# Reading the interface of a minibinder against UPF0102 protein C7445_1028

Target, UPF0102 protein C7445_1028 from Alicyclobacillus: MSIEGKNSHDSIAVGRFGELFVCSYLTRCLGWNVVERNVRSRYGEIDIVAKTETALVFVEVKTRQSNDFGAPLEALGDAQLARLVRQAEGYAARYDCGAVQSVCLDVVGLSIRQKYVVDFQHVRIYPM

Starting design, a 69-residue minibinder: QVYLKGPKGLYIRLSDEDIEKIKNRIKELGIEDPDSEEAAEVAVDQEIKKYKNVFKLWQKILKEGLKNQ

The site includes a target strand running through V118, F120, H122 and R124, and a target helix bearing F17, L20, F21, Y25, R28 and C29. The binder's second strand pairs with that strand, while its second helix lies across the target helix and reaches toward target P127.

All structures and binding effects described here are computed predictions, and none has been measured. Each candidate is made from the working design, the best so far, and compared with it.

## 1. I12K

Q: Is predicted binding to the target lower or higher after I12K?

A: Far lower. Binder I12, on the second strand, rests against target F120 and pairs with its backbone. Lysine keeps no stable contact, and the binder shifts so that its L4 replaces its K8 opposite target R124. A charged side chain probably suits this aromatic surface poorly. The starting design remains the working design.

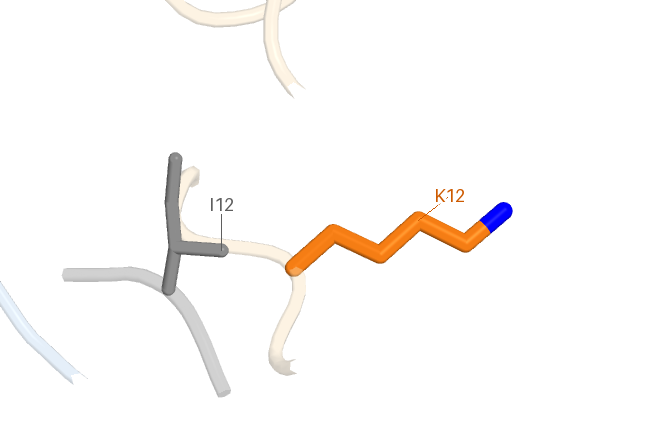
I12K, with the old binder laid onto the new pose, the old side chain gray and the new one orange; target residues, blue in close-ups, are too distant to draw here. Dashes in these pictures mark polar contacts in a single prediction; only those that persist from model to model count as bonds in the text.

## 2. E41T

Q: How would you describe the impact of E41T on binding?

A: Negligible, by prediction. Binder E41, on the second helix, lies against target L20, which the shorter threonine only grazes. That contact seems to contribute little, and E41 stays.

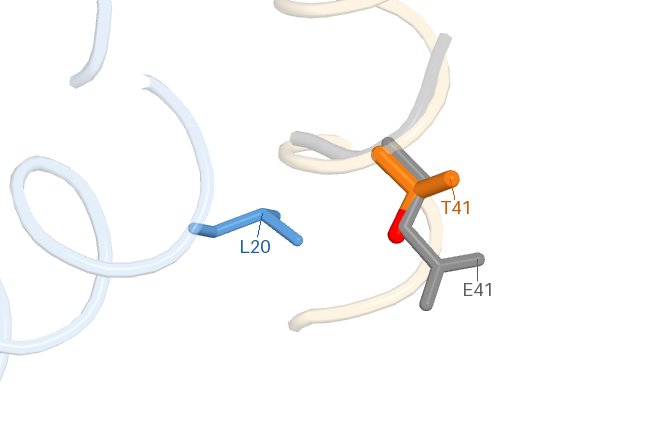
E41T beside target L20.

## 3. Y11F

Q: Does Y11F strengthen or weaken the modelled complex?

A: It does neither. Binder Y11, on the second strand, touches target Q121. Phenylalanine keeps that contact and adds target V123, while binder R13 stops packing against target D119. The hydroxyl appears dispensable here, but removing it brings no advantage, so Y11 stays.

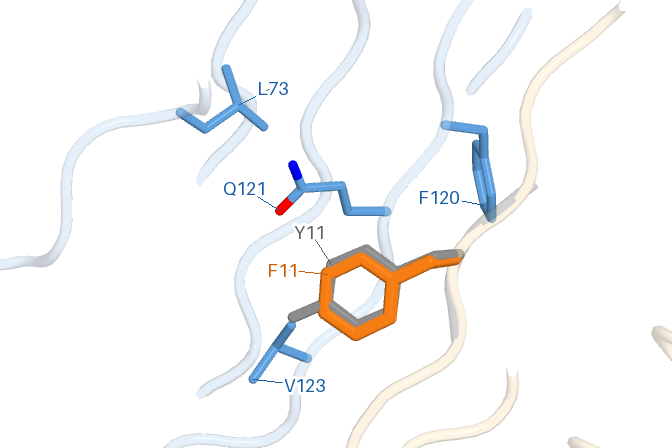
Y11F with target L73, F120, Q121 and V123.

## 4. K8E

Q: After K8E, is binding expected to be lower or higher?

A: Lower. Binder K8, in a loop, pairs with the backbone of target R124 and hydrogen-bonds to the backbone of target P127 and M128. Glutamate loses these bonds and merely brushes target H122 and V123. A positive side chain plausibly suits the oxygen-rich end of the target chain better than a negative one. K8 stays.

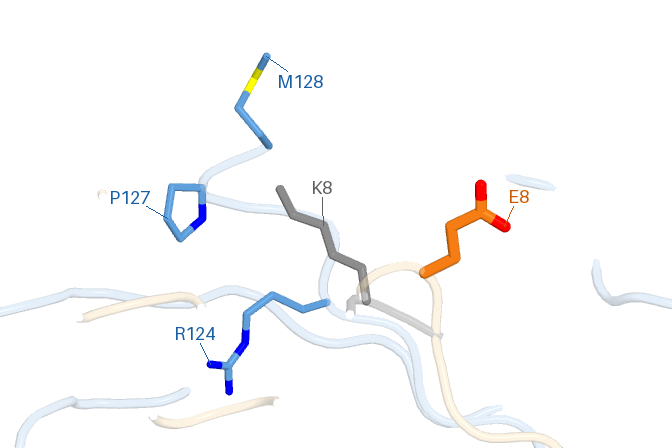
K8E near target R124, P127 and M128.

## 5. L10N

Q: What is the predicted impact of L10N on binding?

A: Strongly negative. Binder L10, on the second strand, pairs with the backbone of target H122. The asparagine variant cannot be placed reliably on the target, so its contacts are unknown. Asparagine is polar and a poor strand former, which may undermine the pairing. L10 stays.

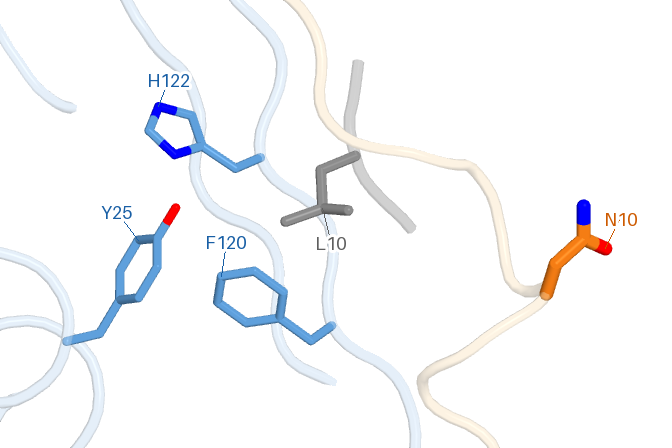
L10N laid onto the earlier design's pose, with target Y25, F120 and H122.

## 6. E47I

Q: Is E47I predicted to strengthen or weaken the complex?

A: To strengthen it. Binder E47, on the second helix, touches target F21 and V117 and hydrogen-bonds to the latter's backbone. Isoleucine instead settles against target F21 and F120. A nonpolar side chain probably suits these rings well enough to outweigh losing that bond and the salt bridges from binder R13 and D16 to target D119 and R113. E47I joins the working design.

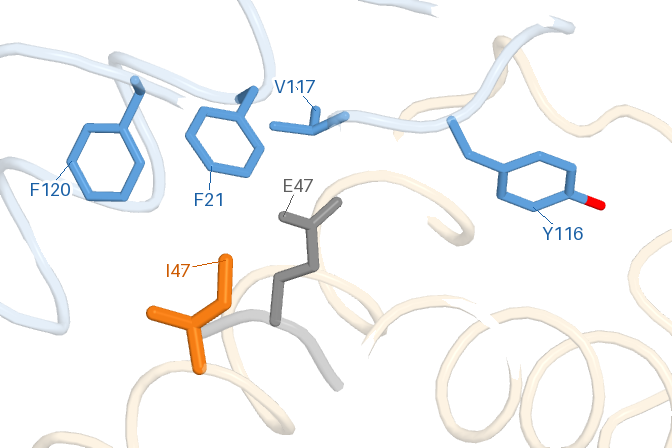
E47I among target F21, Y116, V117 and F120.

## 7. W58A

Q: Is computed binding lower or higher after W58A?

A: Much lower. Binder W58, on the second helix, hydrogen-bonds to target Y25 and H122 and lies against target L30 and H122. Alanine holds no lasting contact. Its methyl group offers neither the broad surface nor the polar NH of an indole ring, which likely explains the drop. W58 stays.

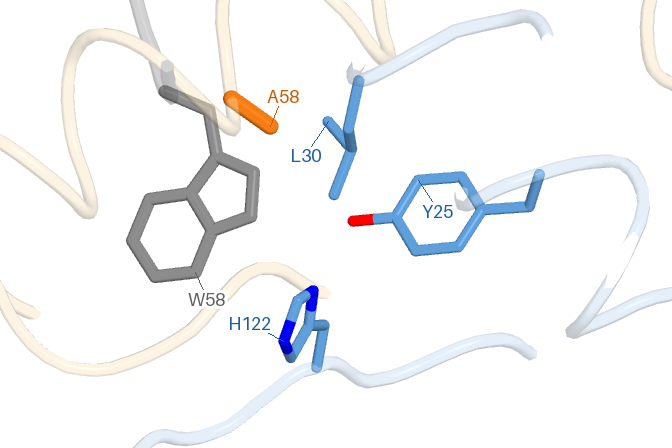
W58A with target Y25, L30 and H122.

## 8. A43K

Q: How would you describe the effect of A43K on predicted binding?

A: Negative. Binder A43, on the second helix, sits against target F21. Lysine reaches target F17 and Y116 and bonds to the backbone of target K115, but both this position and binder A40 lose touch with F21. A small residue may let the helix approach more closely, a fit the new contacts do not replace. A43 stays.

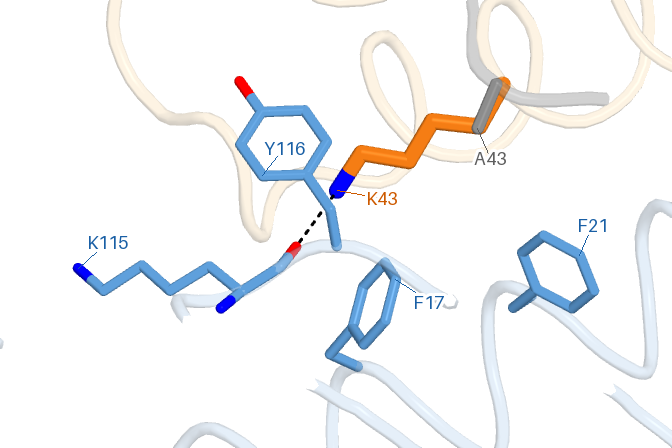
A43K among target F17, F21, K115 and Y116.

## 9. I12N

Q: Does I12N strengthen or weaken the complex with the target?

A: It is predicted to weaken it greatly. Asparagine loses the packing and backbone pairing of binder I12 with target F120. The binder moves, and its K8 and L10 lose their backbone bonds too. Since neutral asparagine fares much as lysine does, the likelier common cause is the loss of a hydrophobic, strand-favoring side chain. I12 stays.

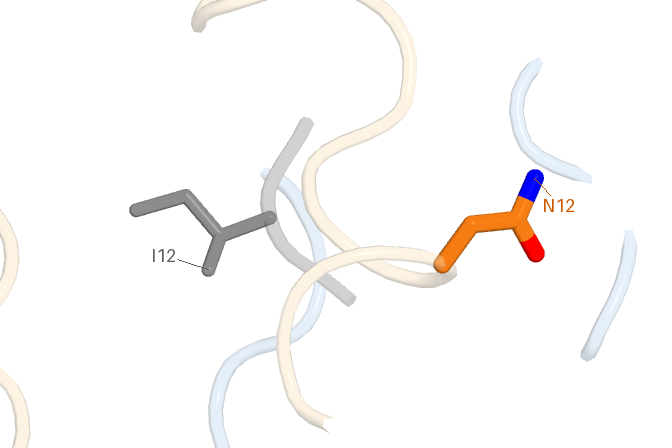
I12N, with the old binder laid onto the new pose and no target residue near enough to draw.

## 10. L66Q

Q: Does L66Q leave predicted binding lower or higher?

A: Neither; it is essentially the same. Binder L66, late in the second helix, touches target S102, C104 and P127. Glutamine exchanges that packing for a hydrogen bond to target T54. Either the trade is even or this edge of the site matters little. L66 stays.

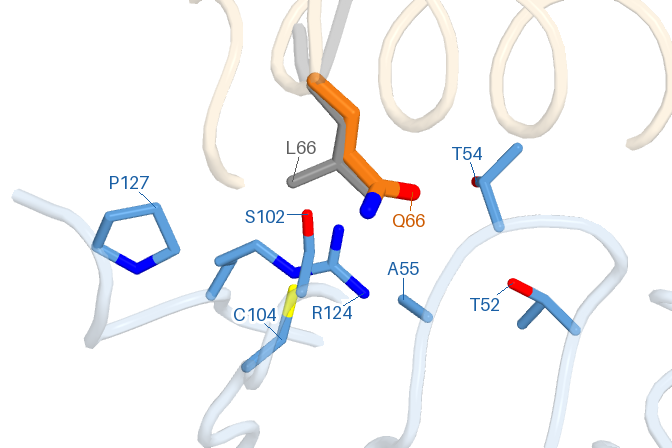
L66Q with target T54, S102, C104 and P127 among its neighbors.

## 11. Q59M

Q: What impact is Q59M expected to have on binding?

A: A negligible one, most likely. Binder Q59, on the second helix, leans on target L30 and hydrogen-bonds to its backbone. Methionine keeps the packing alone, suggesting that the bond adds little. Q59 stays.

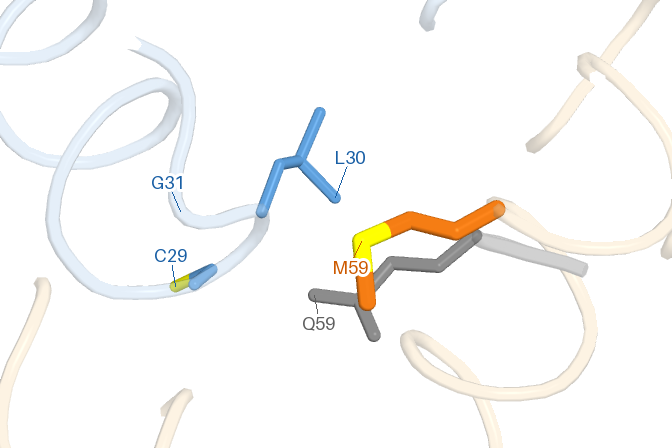
Q59M beside target C29, L30 and G31.

## 12. P34Y

Q: Does P34Y make the modelled complex stronger or weaker?

A: Neither. Binder P34, in the loop before the second helix, touches target K115, and so does tyrosine. The larger ring finds no new partner, which may be why little changes. P34 stays.

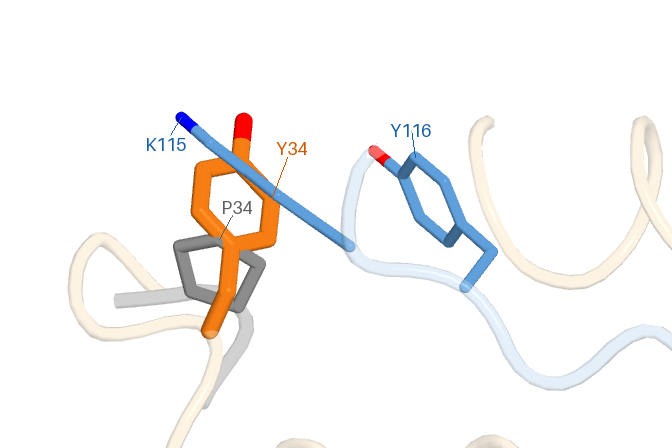
P34Y near target K115 and Y116.

## 13. I12V

Q: Is predicted binding lower or higher after I12V?

A: About the same. Like binder I12, valine rests on target F120 and pairs with its backbone. Unlike lysine and asparagine, both residues are hydrophobic and beta-branched, qualities that apparently matter more here than exact size. I12 stays.

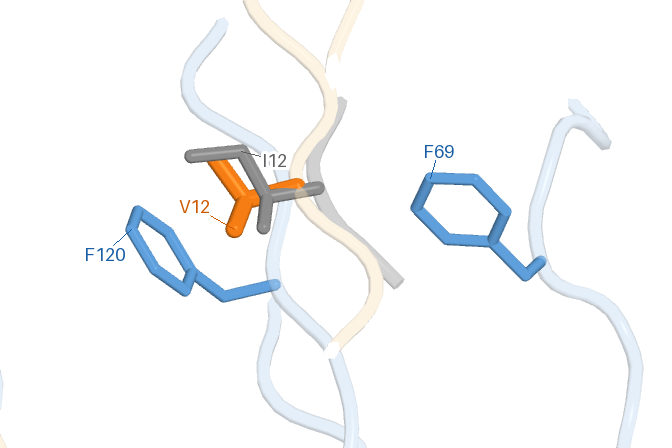
I12V with target F69 and F120.

## 14. E41D

Q: How would you describe the computed impact of E41D on binding?

A: Most likely negligible. In the present working design, binder E41 hydrogen-bonds to target S24 and R28 and forms a salt bridge with the latter. The shorter aspartate keeps the S24 bond and simply rests against R28, so the bridge seems inessential. E41 stays.

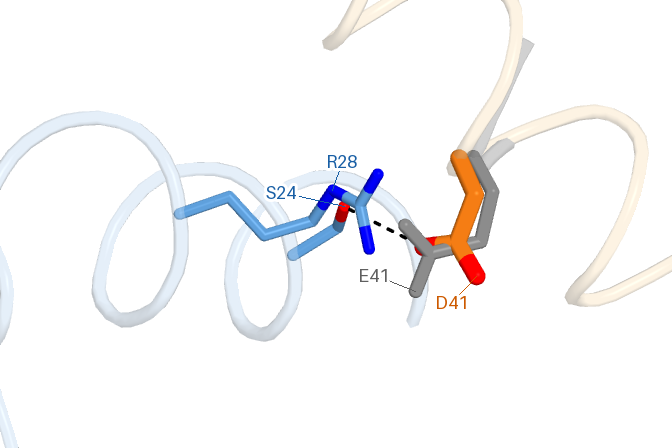
E41D beside target S24 and R28.

## 15. E41K

Q: Is E41K expected to strengthen or weaken the complex?

A: It is expected to do neither. Lysine gives up the bonds from binder E41 to target S24 and R28 and hardly reaches either residue. With threonine, aspartate and a reversed charge all tolerated, this position probably contributes little. E41 stays.

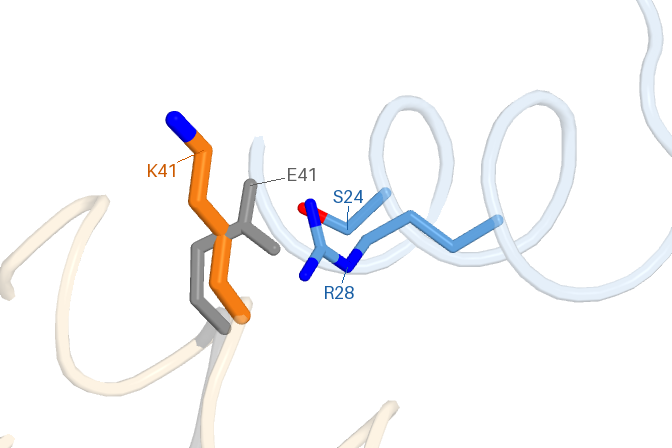
E41K beside target S24 and R28.

## 16. L14F

Q: With L14F, is modelled binding lower or higher?

A: Lower. Binder L14, in the loop after the second strand, touches target V117 and V118 and pairs with the V118 backbone. Phenylalanine keeps all of this and adds target D119 and F120, so the contacts do not explain the result. Crowding by the rigid ring is one possibility. L14 stays.

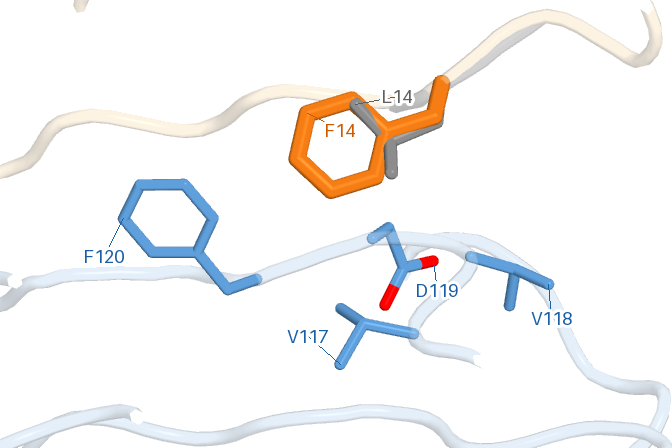
L14F along target V117, V118, D119 and F120.

## 17. Q59R

Q: How would you rate the impact of Q59R on binding?

A: It is predicted to be negligible. Arginine lies against target L30 as binder Q59 does, but its hydrogen bond goes to the backbone of target C29 instead of L30. This looks like an even exchange, and Q59 stays.

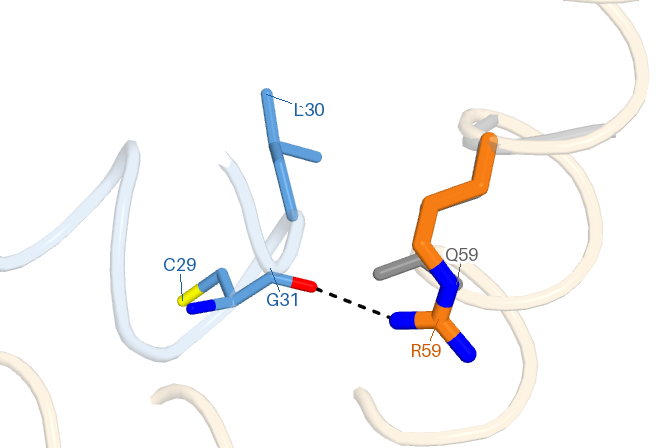
Q59R with target C29, L30 and G31.

## 18. I48Y

Q: Does I48Y strengthen or weaken the predicted complex?

A: It strengthens it. Binder I48, on the second helix, touches target R28 and C29, whereas tyrosine touches only C29, so the local contacts do not account for the gain. The ring may cover C29 better or subtly reseat the binder, whose P34 and D35 gain packing against target Y116 and K115, respectively. I48Y joins E47I in the working design.

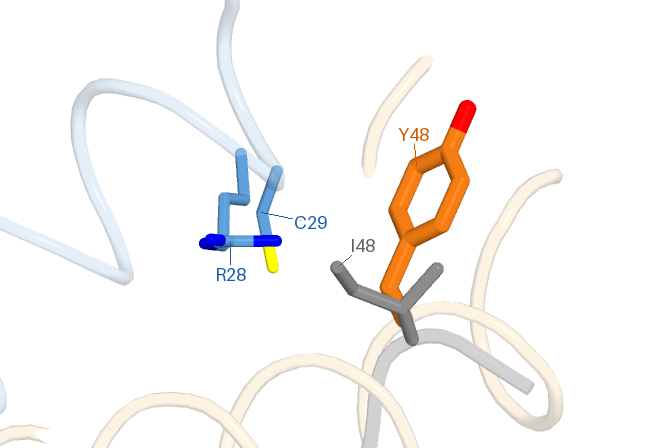
I48Y beside target R28 and C29.

## 19. Q59R

Q: With E47I/I48Y in place, is predicted binding lower or higher after Q59R?

A: Neither; it is essentially unchanged. Binder position 59 again keeps its contact with target L30 and moves its hydrogen bond to the backbone of target C29. The position appears tolerant in both settings, and Q59 stays.

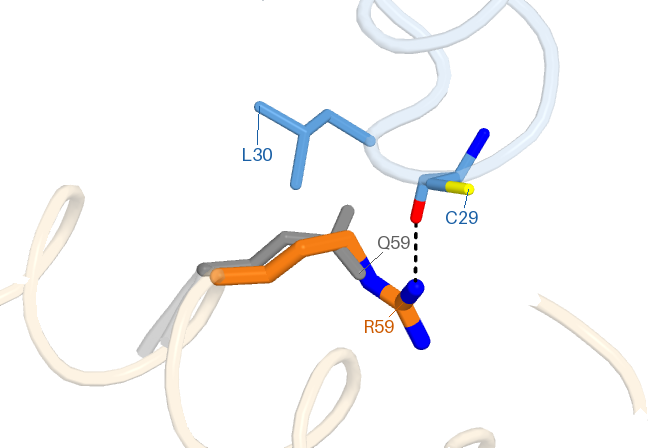
Q59R beside target C29 and L30.

## The best design of the series

The top-ranked design carries E47I/I48Y. It is predicted to bind far better than the start, and its interface is modelled with confidence.

Final sequence: QVYLKGPKGLYIRLSDEDIEKIKNRIKELGIEDPDSEEAAEVAVDQIYKKYKNVFKLWQKILKEGLKNQ

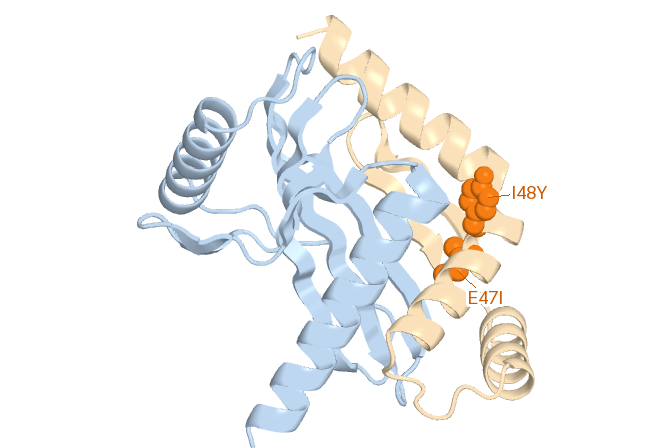
The whole final complex, with the target pale blue, the binder pale orange and the E47I/I48Y side chains as orange spheres.

## What this target wants from a binder

The predictions favor a binder that pairs its backbone with the target's strand, placing binder positions 8, 10, 12 and 14 opposite target R124, H122, F120 and V118. Side chains matter even where the bonds run between backbones. Position 12 does best with a hydrophobic, beta-branched residue, either isoleucine or valine. Leucine is preferred to asparagine at 10 and to phenylalanine at 14, and lysine to glutamate at 8.

On the binder's second helix, they favor tryptophan at 58 against target Y25, L30 and H122, nonpolar isoleucine at 47 against target F21 and F120, tyrosine at 48 over target C29, and a small alanine at 43. Binder positions 11, 34, 41, 59 and 66 accept the mutations tried with little change in predicted binding.

The predictions argue against polar replacements at binder positions 10 and 12, glutamate at 8 or 47, removing the ring at 58, and adding bulk at 14 or 43, even when the larger side chain reaches more of the target.